# Side-chain changes in a nanobody against a SWIM-type domain-containing protein

The target was a SWIM-type domain-containing protein from Candidatus Bathyarchaeota.

Target sequence: MSLDRMVEKARRLLESGRVERVDEEHYNVIGDHGTYTVGRTYEGKVTCNCPGFMSKGRCSHSAAIIILTQTSRPQRVKRKGRG

Starting nanobody, numbered sequentially along the chain: QVQLVETGGGLVQPGGSLRLSCTASGFTISLAIMRWVRQAPGKGLEWLSGINDYIRTTTYADSVKGRFTISRDNAKNTLYLQMNSLQPDDTAVYFCAASRLYYVPGRYDGYLKAYWGQGTQVTVSS

Structure prediction before any mutation:
């Protein structure tokens, strides 16, 4: 699955209300075939207990949480990159 | 490969209007979190507005709320900022920014990586 398709699935999970926060570090993501737990570590790494994440280290569930949590923080705008 | 190009800046009188455009290449803007930021002379960066298609959220800084409108045309892969009731303290370089999901090759941790345009100058003066 391409990165763009994974991100598009993450968007649909967020739009459909399939993401529940359990506590500061855990989310439930309700997929078509079951509910998966997505965790966020102290360092900001996002993990999922789904088979796709266990094998490839990325999935639409974890992508949804990365997107959700990094857009919800208060912004101090920082410019990064070359030049 | 990833590029953001802002256009539409210029000189305008107080009370005037301008529309800024930001055309993206190398990625689809509907799969990114898009925002406008400005930098006035001698000052730090000020976030103005953002659009996040993932959660259908459009937000504005208090300083521009009611005067500025962020929008996009996904078919043209272009982000806009309509600026009305411009005043001299709106004088700044205006930047378009995109946050995209990125994974370092060979690593499992993903994050939102920010990409910036070079900016367009807006000057509000009589």
């Amino acid at each position: 699955m391409s990165l763009d398709r994974m991100v598009e699935k993450a968007r649909r999970l967020l739009e459909s209300g399939r993401v529940e926060r359990v506590d500061e570090e855990h989310y439930n993501v309700i997929g078509d075939h079951g509910t998966y737990t997505v965790g966020r570590t102290y360092e900001g790494k996002v993990t999922c207990n789904c088979p796709g994440f266990m094998s490839k280290g990325r999935c639409s569930h974890s992508a949804a949480i990365i997107i959700l949590t990094q857009t919800s923080r208060p912004q101090r705008v920082k410019r990064k990159g070359r030049g | 490969q990833v590029q953001l190009v802002e256009t539409g800046g210029g000189l305008v009188q107080p009370g005037g209007s301008l529309r800024l455009s930001c055309t993206a290449s190398g990625f689809t803007i509907s799969l990114a979190i898009m925002r406008w930021v400005r930098q006035a002379p001698g000052k730090g960066l000020e976030w103005l507005s953002g659009i996040n298609d993932y959660i259908r959220t459009t937000t504005y800084a208090d300083s521009v709320k009611g005067r500025f409108t962020i929008s996009r045309d996904n078919a043209k892969n272009t982000l806009y900022l309509q600026m009305n009731s411009l005043q001299p303290d709106d004088t700044a370089v205006y930047f378009c920014a995109a946050s995209r999901l990125y994974y370092v090759p060979g690593r499992y941790d993903g994050y939102l990586k920010a990409y910036w345009g070079q900016g367009t100058q807006v000057t509000v003066s009589s």

All structures and binding outcomes described here were computed, not measured.

1. The first step put isoleucine in place of Leu112, a residue in the nanobody's CDR3 loop that lay against target Ile67 and Gln70 and hydrogen-bonded to Gln70 through its backbone. The variant ranked lower than the starting design, which remained the reference. No reliable binding pose emerged. Isoleucine branches closer to the backbone than leucine, a shape that may have fitted poorly here.

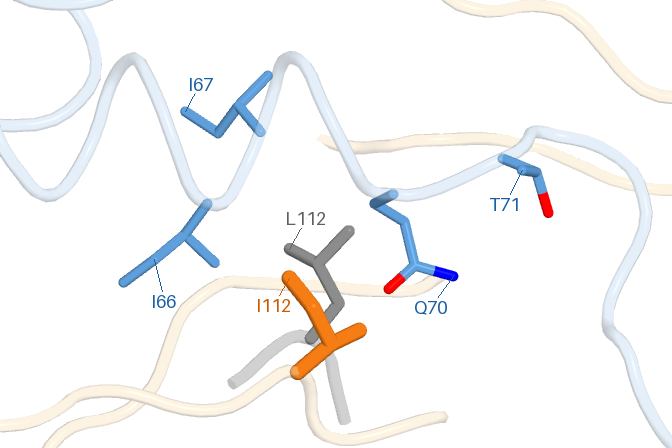
Isoleucine (orange) in place of Leu112 (gray), with target Ile66, Ile67, Gln70 and Thr71 (blue). These views use one predicted model apiece and draw its polar contacts as dashes; the text counts only contacts that most of the models share.

2. Lysine was next tried in place of Leu112, again beside target Ile67 and Gln70. This change was also expected to hurt. The nanobody could not be placed with confidence, but a charged group would plausibly be a poor substitute for leucine against the nonpolar Ile67.

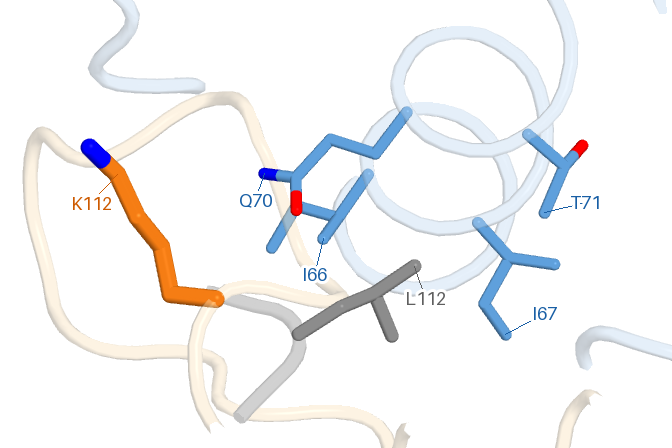
Lysine in place of Leu112, laid onto the reference pose, with target Ile66, Ile67, Gln70 and Thr71.

3. Glycine was introduced in place of Arg107, a CDR3 residue that only grazed target Arg58. The design ranked higher and became the reference. Gly107 was just as marginal to Arg58, so the contacts did not explain the gain. Removing a positive charge near another, or freeing the loop, may have contributed.

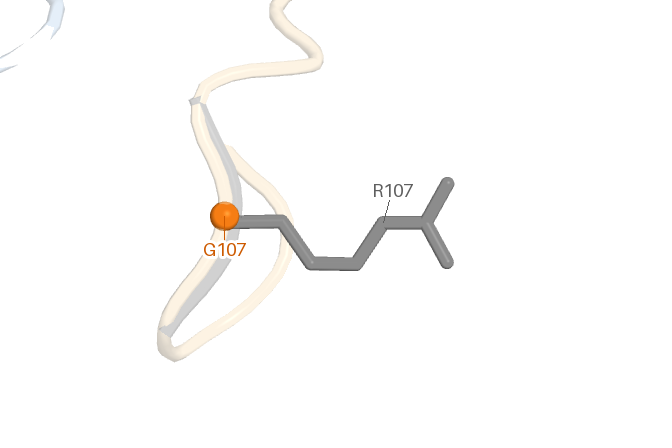
Glycine in place of Arg107, with no target residue near enough to be drawn.

4. In CDR2, leucine went in place of Thr59, which had no consistent contact with the target. The result ranked lower, and threonine was kept. Leucine formed no lasting contact either, leaving the loss without an evident cause at the interface.

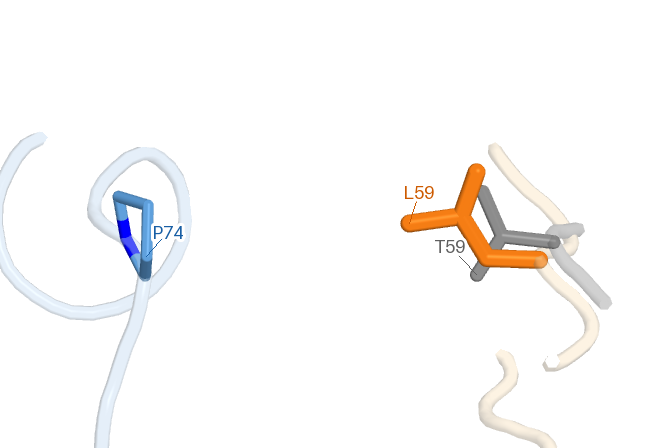
Leucine in place of Thr59, with target Pro74.

5. This step placed isoleucine in place of Tyr111, a CDR3 residue at the fringe of target Ile66 and Gln70. The change was expected to hurt and was set aside. Isoleucine brushed the same residues, so any cost may have come from the shape of the loop more than from direct contact.

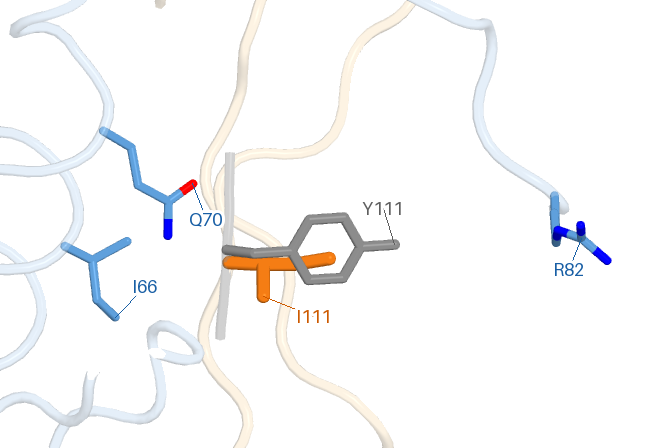
Isoleucine in place of Tyr111, with target Ile66, Gln70 and Arg82.

6. Glycine was tested in place of Tyr103, which reached from CDR3 to rest on target Leu3, Met6 and Arg58. The variant ranked far lower than the reference and yielded no dependable pose. A broad ring can cover nonpolar side chains and the stem of an arginine, so its removal probably deprived the loop of an anchor.

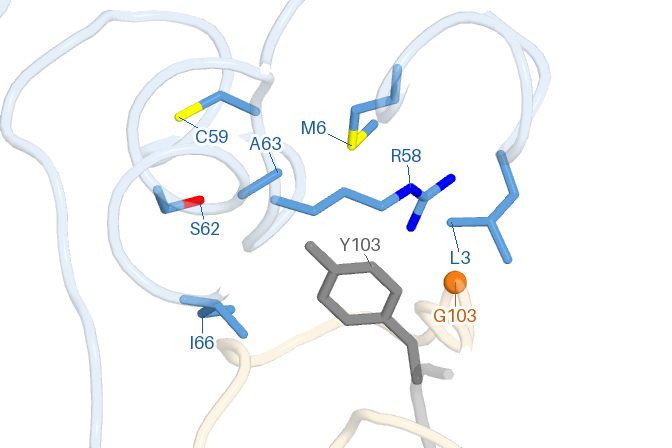
Glycine in place of Tyr103, with target residues including Leu3, Met6, Arg58 and Ser62.

7. Further along CDR3, threonine went in place of Gly110, which made only glancing contact with target Ile66 and Gln70. This was expected to hurt greatly. The predicted pose became uncertain, perhaps because a branched side chain crowded the loop or restricted a turn that glycine allowed.

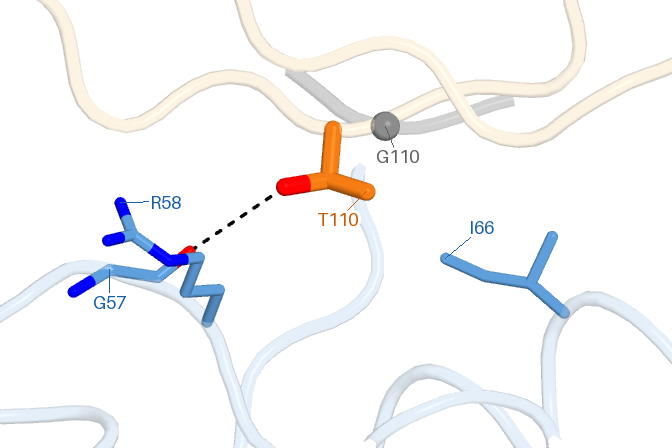
Threonine in place of Gly110, with target Gly57, Arg58 and Ile66.

8. CDR1 received isoleucine in place of Leu31, which sat against Asp4 and Val7 on the target's first helix. The design ranked lower, so leucine stayed. Isoleucine still met Asp4 but no longer reached Val7, and the loss of that hydrophobic partner was the likely cost.

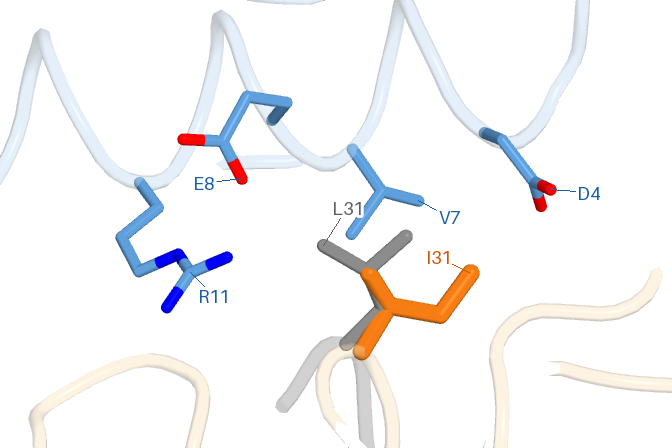
Isoleucine in place of Leu31, with target Asp4, Val7, Glu8 and Arg11.

9. Glycine was put in place of Tyr108, a CDR3 residue that leaned on target Lys56 and Gly57. The variant ranked higher and became the reference, now carrying Gly107 and Gly108. The new glycine only skirted target Lys45, Val46, Phe53 and Gly57, but the pose shifted. Nanobody Ile33 gained contact with target Gln70 and nanobody Tyr111 with target Thr71, while framework Leu45 left target Arg79. Removing the ring may have let the nanobody settle more favorably elsewhere.

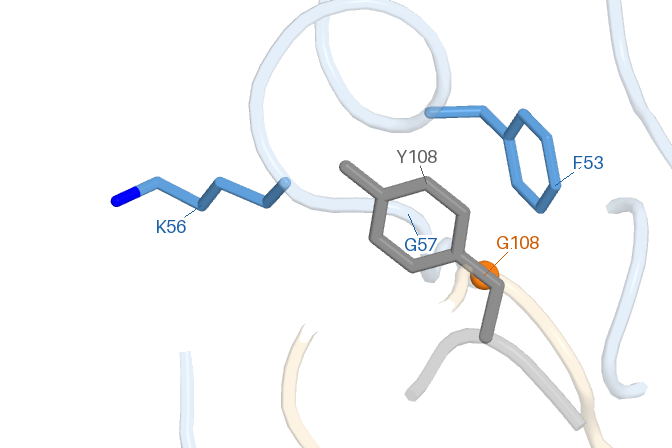
Glycine in place of Tyr108, with target Phe53, Lys56 and Gly57.

10. In CDR2, glycine was put in place of Asp53, which had no stable partner on the target. The design ranked far lower. Gly53 lay at the edge of target Arg11, and a shift in pose brought nanobody Arg56 close to that same positive residue. Nanobody Tyr111 lost target Thr71 and Ser72, while Ile33 moved from target Gln70 to Thr71 and Leu45 regained target Arg79. The aspartate may have steadied CDR2 or offset the nearby positive charges.

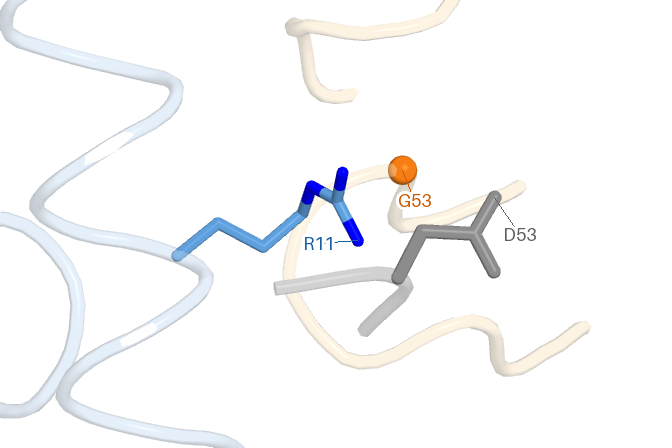
Glycine in place of Asp53, with target Arg11.

11. Glycine was then tried in place of Tyr111, whose ring now lay along target Thr71, Ser72 and Arg73. The change was expected to hurt badly. Glycine made only faint contact with target Arg40, Ile66 and Gln70. In the altered pose, nanobody Ile33 lost target Gln70, and Leu112 lost its backbone hydrogen bond with target Thr71. Framework Trp116 gained target Val77 and Arg79, apparently too little to replace a ring that held CDR3 against the target loop.

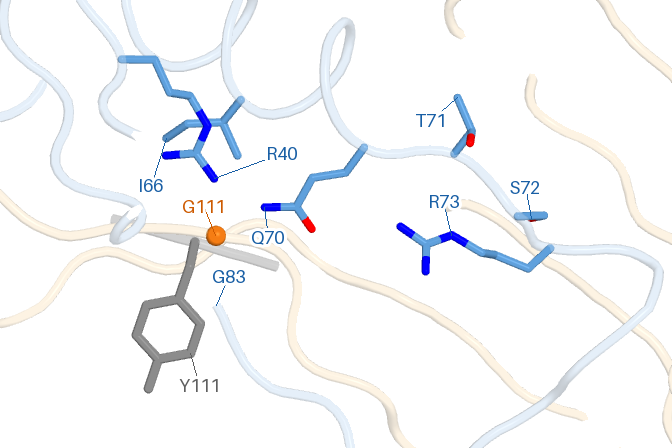
Glycine in place of Tyr111, with target residues including Gln70, Thr71, Ser72 and Arg73.

12. Lysine went in place of Asp109, the CDR3 residue that formed a salt bridge with target Arg73. This variant ranked far lower than the reference. The lysine rested on target Gly44, the bridge was gone and the pose moved, separating nanobody Ile33 from target Gln70 and nanobody Tyr111 from target Thr71 and Ser72. The negative charge probably helped secure the target loop beside the tyrosine.

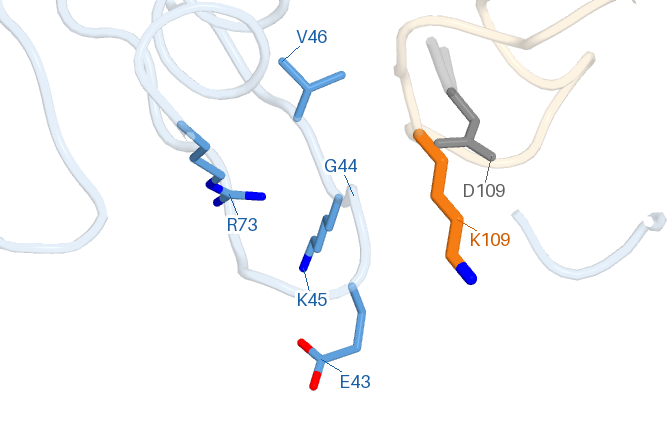
Lysine in place of Asp109, with target Glu43, Gly44, Lys45, Val46 and Arg73.

13. Methionine was tested in place of Gly110, which in this reference lightly brushed target Gly44, Ile66, Thr71 and Arg73. The design ranked lower. Methionine lay against target Met6, Arg58, Ser62, Ala63 and Ile66, but the pose shifted, and nanobody Leu31, Tyr103 and Tyr111 lost target Asp4, Met6 and Thr71, respectively. It seemed to compete for the surface used by Tyr103. Together with the threonine result, this suggested that a side chain here disturbed the loop's fit.

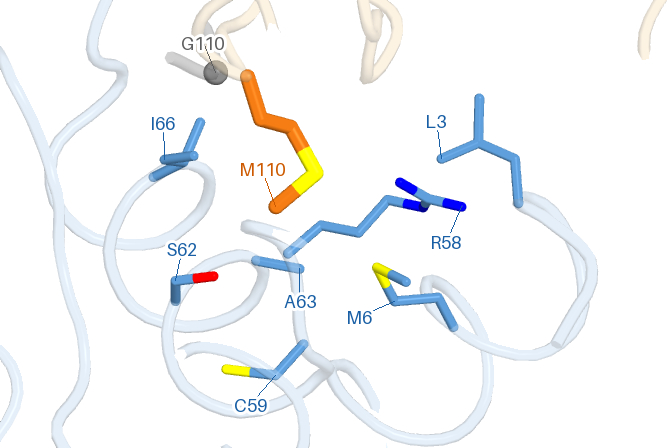
Methionine in place of Gly110, with target residues including Met6, Arg58, Ser62, Ala63 and Ile66.

14. Isoleucine in place of Tyr111 was tried on the current reference, where the tyrosine contacted target Thr71, Ser72 and Arg73. This time the design ranked far lower. Isoleucine merely grazed target Ile66 and Gln70, and the pose reverted toward the starting contacts. Nanobody Ile33 moved from target Gln70 to Thr71, nanobody Asn52 hydrogen-bonded to Thr71, and the backbone of Leu112 exchanged Thr71 for Gln70. The penalty may have exceeded that in step 5 because the ring now had more contact to lose.

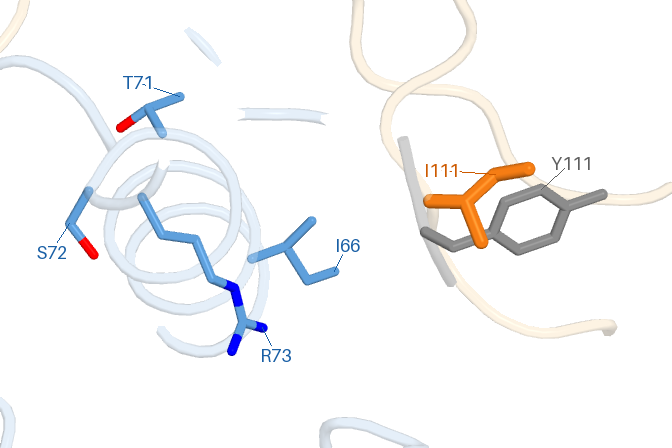
Isoleucine in place of Tyr111, with target Ile66, Thr71, Ser72 and Arg73.

15. Tyrosine was introduced in place of Leu112, which nestled against target Ile66, Ile67 and Gln70 and shared a backbone-to-backbone hydrogen bond with Thr71. The change was expected to hurt and was not kept. Tyrosine preserved all these contacts. Elsewhere, nanobody Thr28 gained a hydrogen bond to target Asp4, and nanobody Tyr54 lost target Val7. The local contacts gave no clear explanation, although the results with isoleucine, lysine and tyrosine all pointed to a site suited to leucine's size and shape.

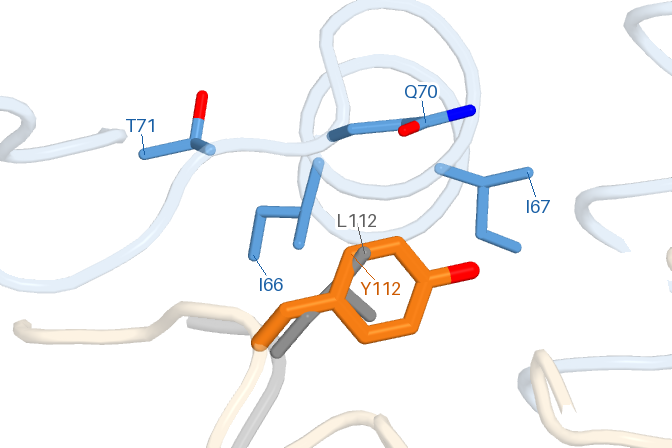
Tyrosine in place of Leu112, with target Ile66, Ile67, Gln70 and Thr71.

16. Phenylalanine went in place of Leu31, still in contact with target Asp4 and Val7. The two designs ranked about level, and the reference was retained. Phenylalanine touched both residues, whereas isoleucine had lost Val7, suggesting that reaching the valine mattered more than added bulk.

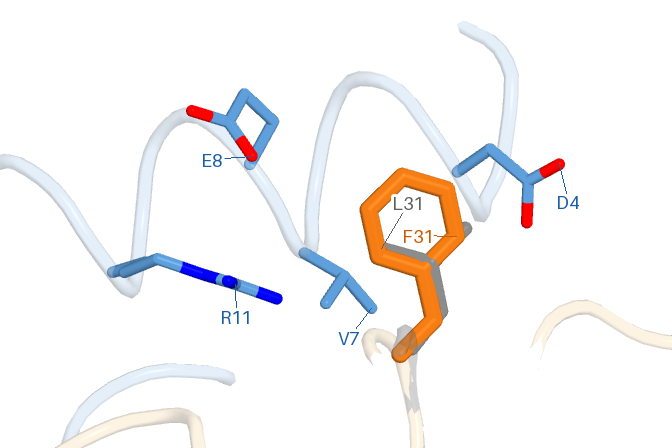
Phenylalanine in place of Leu31, with target Asp4, Val7, Glu8 and Arg11.

17. Phenylalanine was also tried in place of Tyr103. The tyrosine lay among target Leu3, Met6, Arg58 and Ile66, and hydrogen-bonded to Ser62 and the backbone of Cys59 and Ala63. The variant ranked far lower, and no trustworthy pose was obtained. Since phenylalanine lacks only the hydroxyl, that group's hydrogen bonds were probably central to seating the ring, consistent with the glycine result in step 6.

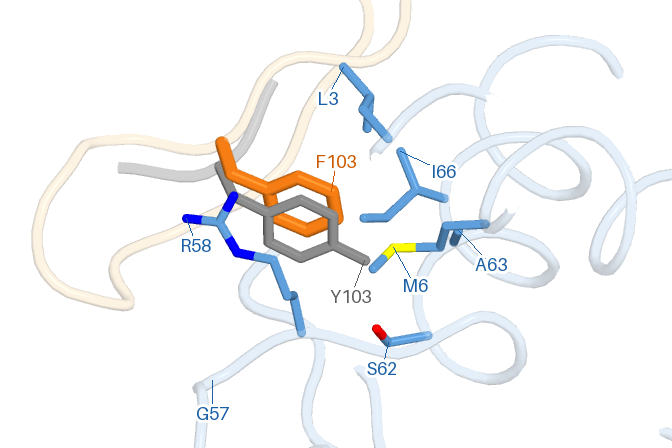
Phenylalanine in place of Tyr103, with target residues including Leu3, Met6, Arg58, Ser62 and Ala63.

18. In CDR2, threonine was put in place of Tyr54, which rested on target Val7 and Ile67. The design ranked far higher and became the reference. Threonine kept the contact with Ile67 and both lay against and hydrogen-bonded to target Arg11, while nanobody Ile55 gained contact with target Leu68. The shorter side chain probably let CDR2 approach more closely while offering a hydroxyl to the arginine.

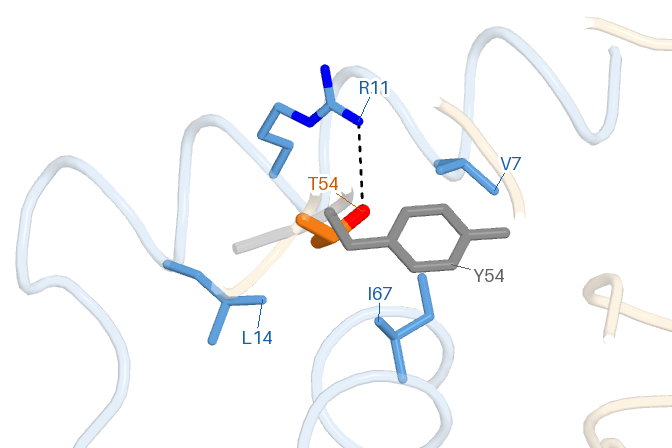
Threonine in place of Tyr54, with target Val7, Arg11, Leu14 and Ile67.

The best design overall carried threonine in place of Tyr54 and glycine in place of both Arg107 and Tyr108. It ranked far higher than the starting nanobody, and its interface was predicted with confidence.

Final sequence: QVQLVETGGGLVQPGGSLRLSCTASGFTISLAIMRWVRQAPGKGLEWLSGINDTIRTTTYADSVKGRFTISRDNAKNTLYLQMNSLQPDDTAVYFCAASRLYYVPGGGDGYLKAYWGQGTQVTVSS

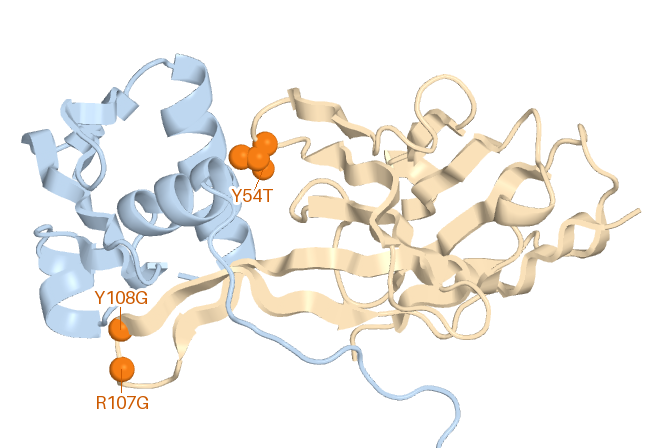
The final complex, with the target pale blue, the nanobody pale orange and the side chains that differ from the start as orange spheres.

The predictions favored a binder whose CDR3 covered the target's helical surface and held the adjoining loop. Position 103 called for tyrosine, with its ring against target Leu3, Met6, Arg58 and Ile66 and its hydroxyl available for hydrogen bonds around Ser62. Position 112 was best served by leucine against target Ile66, Ile67 and Gln70. Along the target loop from Thr71 to Arg73, the preferred partners were a tyrosine ring at binder position 111 and an aspartate at 109 to pair with the arginine.

In the other loops, the predictions favored leucine or phenylalanine at position 31 to reach target Val7, and the small, polar threonine at 54 beside target Arg11. The final model also paired binder Ile55 with target Leu68 and binder Arg56 with target Glu15, although neither position was varied. Glycine was preferred at binder positions 107, 108 and 110, possibly because it let CDR3 settle into place.

The changes to avoid, as expected to weaken binding, were removing the hydroxyl at 103 or the ring at 111, reversing the charge at 109, adding a side chain at 110, using isoleucine at 31, and using isoleucine, lysine or tyrosine at 112. Binder Asp53 and Thr59 were also better kept than replaced as tried, so a lack of steady target contact did not mean that a residue was free to change.